Student: The site on this target, a Clostridium phosphate acyltransferase, includes its only tryptophan, in a helix beside several hydrophobic residues.

The target sequence is MDLMKSLWEKAKSDKKKIVLAEGEEERNIEGCSKILKNELAHMILIGNKEKINETAKKLNVSIDRAEIIDPQTSEKVSTNTKEFYELRKHKGVTMEKAEQIVKDPIYFATMMVKMKDADGLVSG

The starting minibinder is DDEQKEAKKLAKKLAKSYSKYFGGEMEIEEVEIKNGIVRLVFRSKDGFTIEINLPYPVAEILA

Predicted starting complex, target first:
Amino acid sequence: MDLMKSLWEKAKSDKKKIVLAEGEEERNIEGCSKILKNELAHMILIGNKEKINETAKKLNVSIDRAEIIDPQTSEKVSTNTKEFYELRKHKGVTMEKAEQIVKDPIYFATMMVKMKDADGLVSG
Amino acid sequence: DDEQKEAKKLAKKLAKSYSKYFGGEMEIEEVEIKNGIVRLVFRSKDGFTIEINLPYPVAEILA
Repeated sequence: MDLMKSLWEKAKSDKKKIVLAEGEEERNIEGCSKILKNELAHMILIGNKEKINETAKKLNVSIDRAEIIDPQTSEKVSTNTKEFYELRKHKGVTMEKAEQIVKDPIYFATMMVKMKDADGLVSG
Repeated sequence: DDEQKEAKKLAKKLAKSYSKYFGGEMEIEEVEIKNGIVRLVFRSKDGFTIEINLPYPVAEILA
């Protein structure tokens, strides 16, 4: 088995949970579809569900097996906020400010990894 | 050896991407490939760390 085929089989056999911070971006939606089609990971897209689904339809790709999390309304906002506050309160961050910060998609994804809700993230 | 070299290139791209949310202060601390997983540890100036584990093929598709 060549090296690349071996790496793909390892990914399929022990799927990691990967969050895409900019889940509304076309490149990320295309990559997500390819990863799902090849069963290389469990995928989480951060963003507005309607926008993400509209973009996937426009691109004619499937993301049906991806989890979509809206950072503005997710149930994870409260737990991410509390932990971010504890990590950053020494810098003067208030609980109210922490909530605003973690609703940013990049910070939301980062906190998901920090909290072990995901194994890895990609932003950009 | 070639895998380690490619992982370091990926780590540099991801570190640049992550710097936006900590004011350009995230530094790559560890880069490791083990059992097909690219393991990256980033540290901010004030000591915040994040560990990221990406299957190599996933990292390649998304990078």

Tutor: All structures and binding effects here are computed, not measured. Each variant mutates the binder and is compared with the working design, the best so far.

Student: Binding after E to H at position 3 and F to N at position 48?

Tutor: Predicted flat, so neither is kept. H3 adds target M4 to its contact with L3, while the smaller N48 only grazes target L87 and K114, where the ring packed.

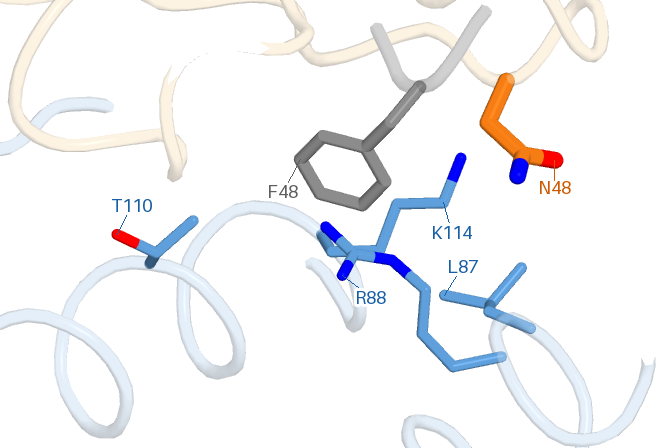
F to N at position 48 near target L87 and K114, with the old side chain gray, the new orange and the target blue. These views use one predicted model apiece and draw its polar contacts as dashes; the text counts only contacts that most of the models share.

Student: Is G to E at position 36 likely to hurt the interaction?

Tutor: Yes, it likely hurts it badly. The loop glycine brushes target L7 and K10. With glutamate there is no reliable pose, so contacts cannot explain the loss.

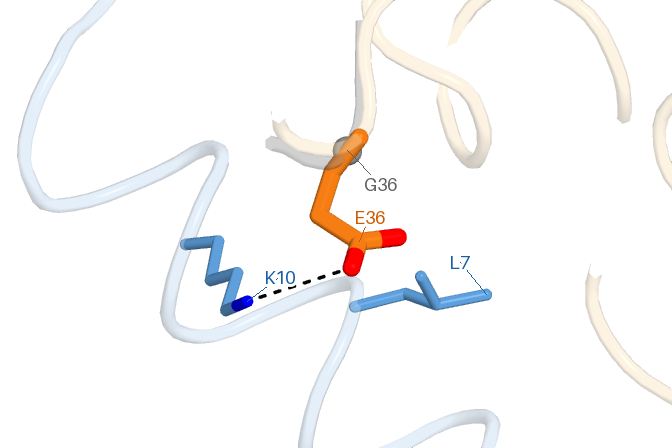
G to E at position 36, beside target L7 and K10.

Student: Do D to Y at position 46 and L to Y at position 62 strengthen or weaken the complex?

Tutor: They are predicted to weaken it. Y46 trades a salt bridge with target R88 for packing. Y62 keeps the leucine's contacts with target L20, G31, I35 and V122 and adds hydrogen bonds to the N28 and C32 backbone. Lost charge pairing or crowding could be responsible.

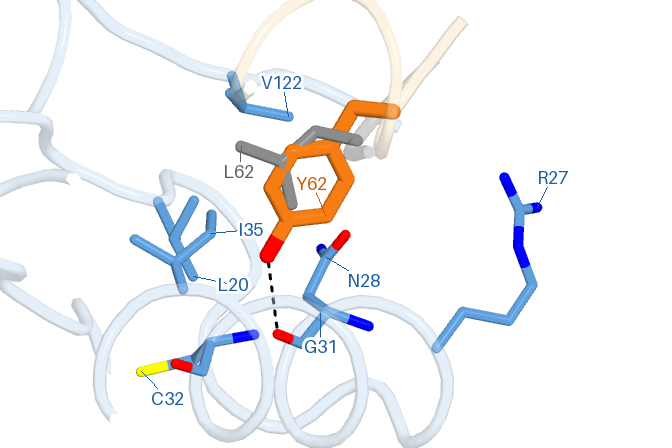
L to Y at position 62, among target L20, N28, C32 and I35.

Student: Binding after I to Y at position 50, L to I at position 54 and I to Y at position 61?

Tutor: Down, in the prediction. Y50 largely gives up packing on target T110 and V113, and I54 loses target G120. Y61 leaves target G31 but reaches the tryptophan, W8, and hydrogen bonds to N38. Poorer packing along the binder's strand may outweigh that.

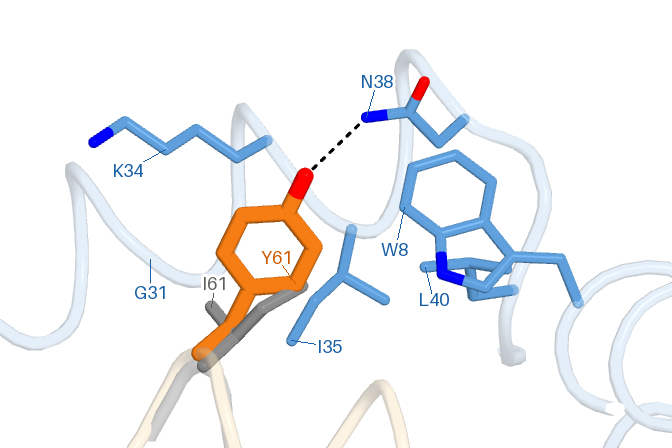
I to Y at position 61, near target W8, I35 and N38.

Student: Are S to Y at position 17 and I to T at position 52 likely to hurt?

Tutor: No, they should actually help, and both enter the working design. Y17 exchanges a hydrogen bond to target S123 for packing on R27 and G124. Where isoleucine packed on target G120, T52 hydrogen bonds to the L121 backbone. A hydroxyl plausibly suits that strand edge, though either mutation could supply the gain.

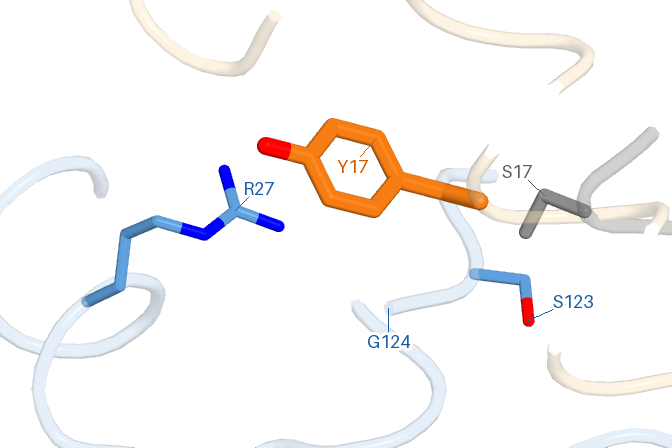
S to Y at position 17, near target R27, S123 and G124.

Student: Does I to K at position 50 strengthen or weaken the complex?

Tutor: It weakens the modelled complex greatly. Isoleucine packs on target T110 and L121, whereas lysine finds no lasting contact, and binder D46 loses its salt bridge. With the tyrosine's poor packing, this suggests a spot for a compact hydrophobic side chain.

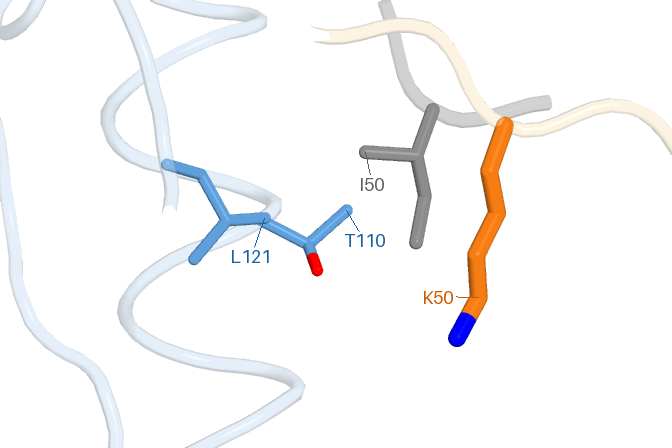
I to K at position 50, beside target T110 and L121.

Student: Binding after E to Y at position 3, Y to N at position 17 and Y to S at position 21?

Tutor: Predicted sharply up, and all three are carried forward. Y3 extends from target L3 to L7, a nonpolar surface suited to a ring. N17 gives up the tyrosine's packing. S21 still touches target I106 and now hydrogen bonds to S123, while binder Y18 switches its hydrogen bond from target L121 to T110. Removing two rings may let the helix settle, but the credit can't be divided.

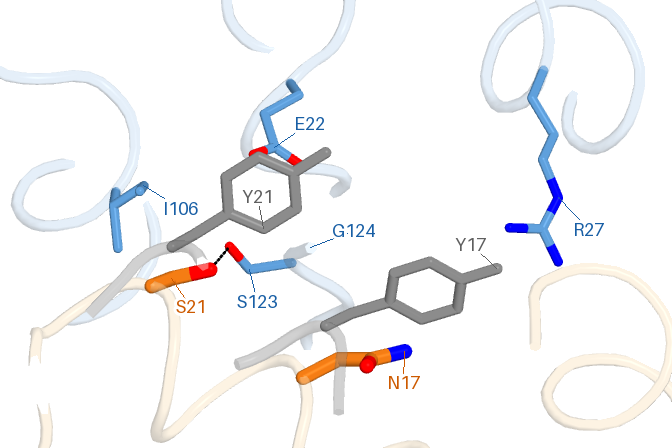
Y to S at position 21 and Y to N at position 17, near target I106, S123 and G124.

Student: Are F to H at position 22, G to Y at position 36 and V to I at position 58 likely to hurt?

Tutor: No, the interaction probably stays the same, and none is kept. H22 replaces packing on target T110 with a hydrogen bond, and I58 adds target A41. Y36 packs on target K10 and A11 and hydrogen bonds to D14. Since a ring fits here, the earlier glutamate's trouble may have been charge rather than size.

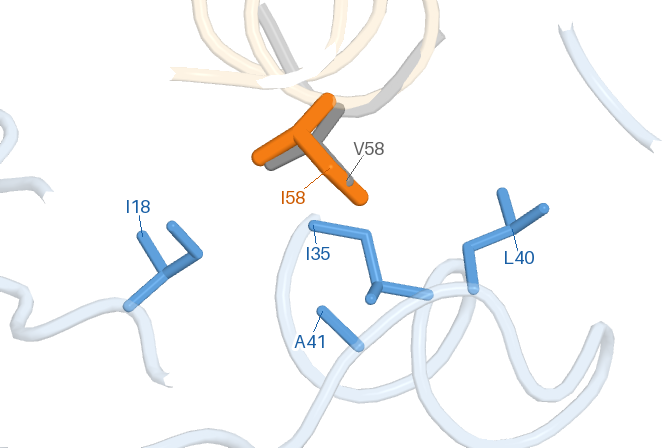
V to I at position 58, among target I18, I35, L40 and A41.

Student: Does T to E at position 49 strengthen or weaken the complex?

Tutor: Neither, by prediction, so threonine stays. Both residues hydrogen bond to target K114 through their backbone, which probably makes the side chain secondary.

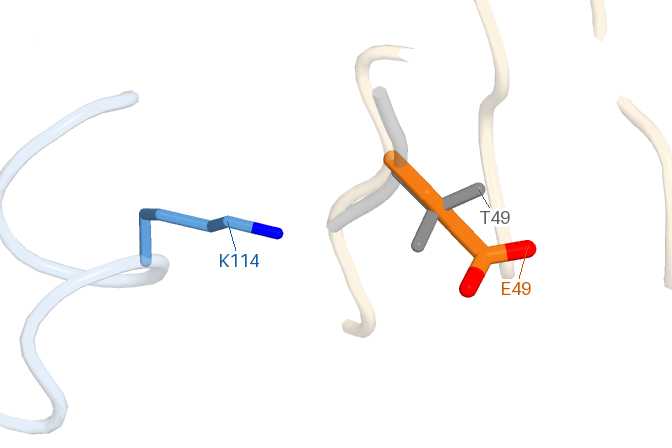
T to E at position 49, beside target K114.

Student: Binding after N to L at position 53 and L to V at position 54?

Tutor: Computed as flat, so neither is retained. L53 preserves the backbone pairing with target D119. The shorter V54 loses target I18 but still packs on G120 and V122.

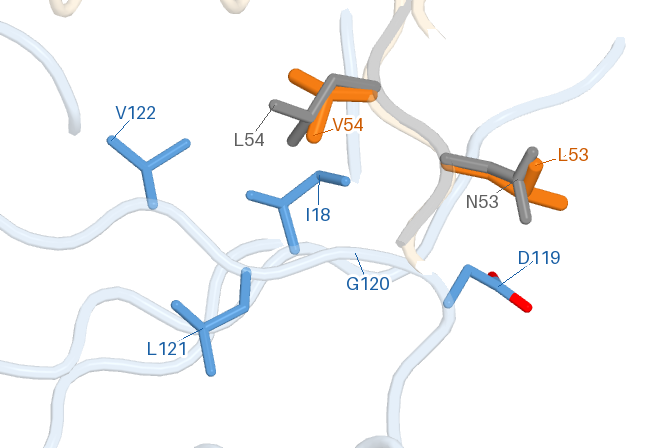
L to V at position 54 and N to L at position 53, near target I18, D119 and V122.

Student: Is L to I at position 10 likely to hurt?

Tutor: No, it probably changes little, and leucine stays. Neither side chain makes sustained contact with the target.

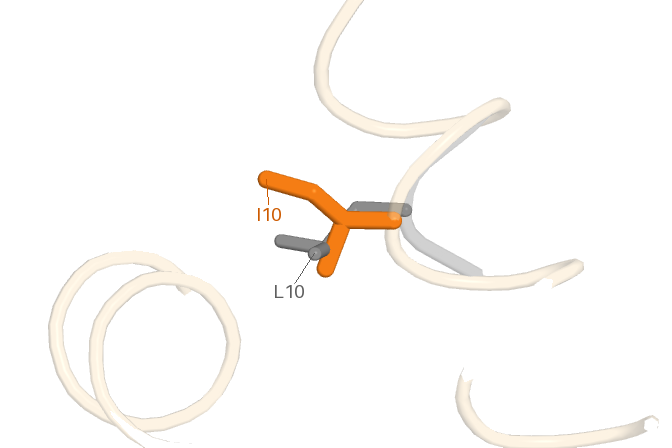
L to I at position 10, with no target residue close enough to draw.

Student: Do Y to E at position 3, S to E at position 19 and S to L at position 21 strengthen or weaken the complex?

Tutor: They are expected to weaken it severely. E3 loses target L7, and position 19 remains off the interface. L21 packs on target S123 but cannot offer serine's hydrogen bond, and binder Y18 loses its bond to target T110. This undoes several features of the earlier large gain, suggesting that some of them matter.

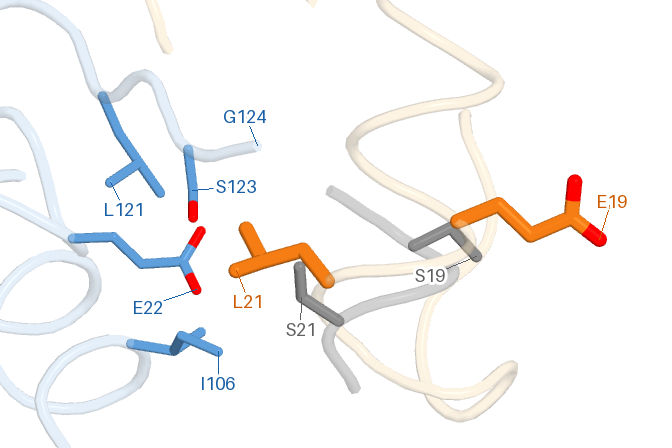
S to L at position 21 and S to E at position 19, with target I106 and S123.

Student: Binding after Y to M at position 3 and N to D at position 53?

Tutor: Predicted down. M3 still packs on target L3 and L7, and D53 still pairs with the target D119 backbone, so contacts don't explain it. Repulsion between the two aspartates is one possibility.

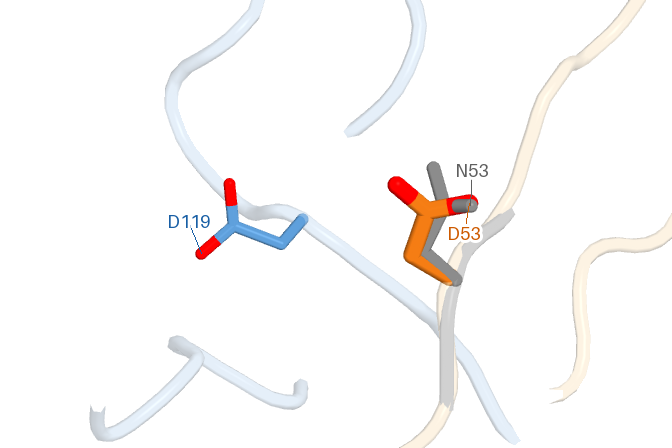
N to D at position 53, beside target D119.

Student: Are K to A at position 13, V to F at position 58 and L to Y at position 62 likely to hurt?

Tutor: Yes, they likely hurt a great deal. Position 13 has no stable contact either way. F58 leaves target L40 and reaches A41, M43 and V122, while Y62 again bonds to the target N28 and C32 backbone but loses I35. Binder Y3 and S21 also lose packing, so two rings may overfill this groove and shift the binder.

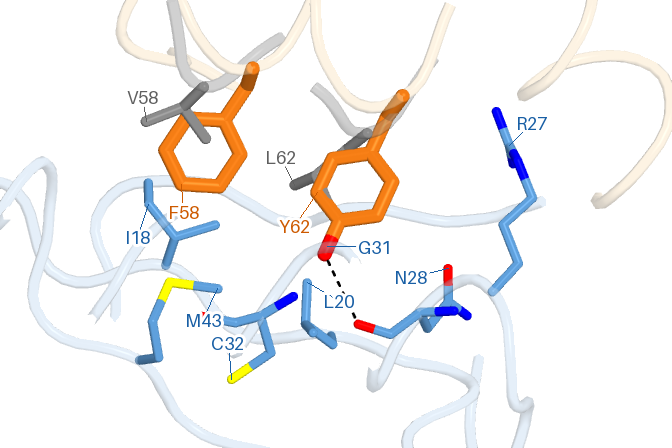
L to Y at position 62 and V to F at position 58, near target I18, L20, N28 and M43.

Student: Does F to I at position 22 strengthen or weaken the complex?

Tutor: It strengthens the predicted complex and joins the working design. Isoleucine keeps target I106 and Y107 but releases T110. Binder N17 now packs on target G124, and binder Y18 forms a backbone hydrogen bond with target S123. The smaller side chain may let the helix sit closer.

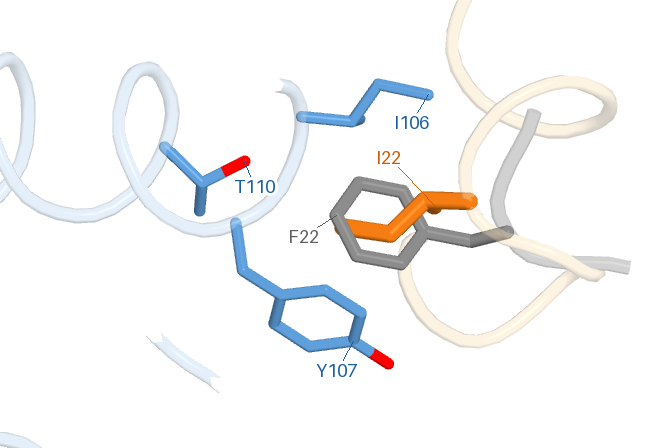
F to I at position 22, beside target I106, Y107 and T110.

Student: Binding after Y to E at position 18, S to L at position 21 and I to F at position 22?

Tutor: Down, as modelled. E18 hydrogen bonds to target S123 but loses the tyrosine's packing on I106 and L121 and its bond to T110. L21 trades its bond with target S123 for packing on L121, and F22 leaves target I106 for F84 and T110. Losing cover over I106 may contribute, as may reversing the previous gain.

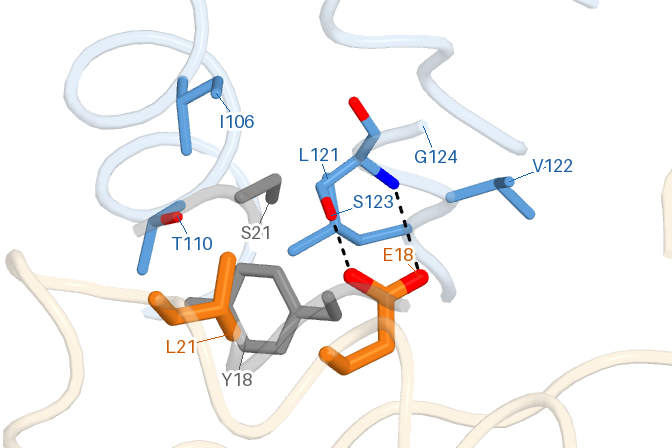
Y to E at position 18 and S to L at position 21, near target I106, T110 and S123.

Student: Which design is best overall?

Tutor: The one carrying Y3, N17, S21, I22 and T52. It has a confidently modelled interface and is predicted to bind far better than the start.

Its sequence is DDYQKEAKKLAKKLAKNYSKSIGGEMEIEEVEIKNGIVRLVFRSKDGFTIETNLPYPVAEILA

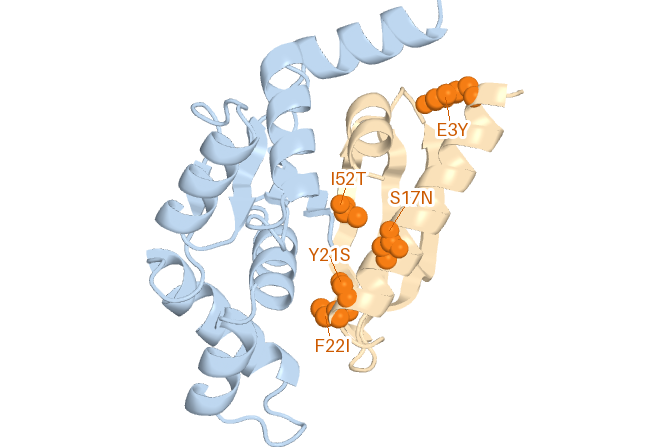
The final complex, with the target pale blue, the binder pale orange and side chains that differ from the start as orange spheres.

Student: What does this target want from a binder?

Tutor: The predictions favor compact hydrophobic side chains at binder position 50, against target T110 and V113, and at 54, 58, 61 and 62, over the groove around target I18, I35 and V122. Binder positions 49 and 53 contribute backbone hydrogen bonds, T52 a bond to the target's strand, and D46 a charge facing target R88 and K91.

On the binder's first helix, they favor isoleucine over phenylalanine at 22. They also favor Y3 against target L3 and L7, Y18 reaching target T110, and small polar residues at 17 and 21, though these changed only alongside other mutations.

They argue most clearly against glutamate at binder position 36 and lysine at 50. From combined mutations alone, they also discourage leucine at 21, aspartate at 53, and rings at 58 and 62, even when a ring adds contacts.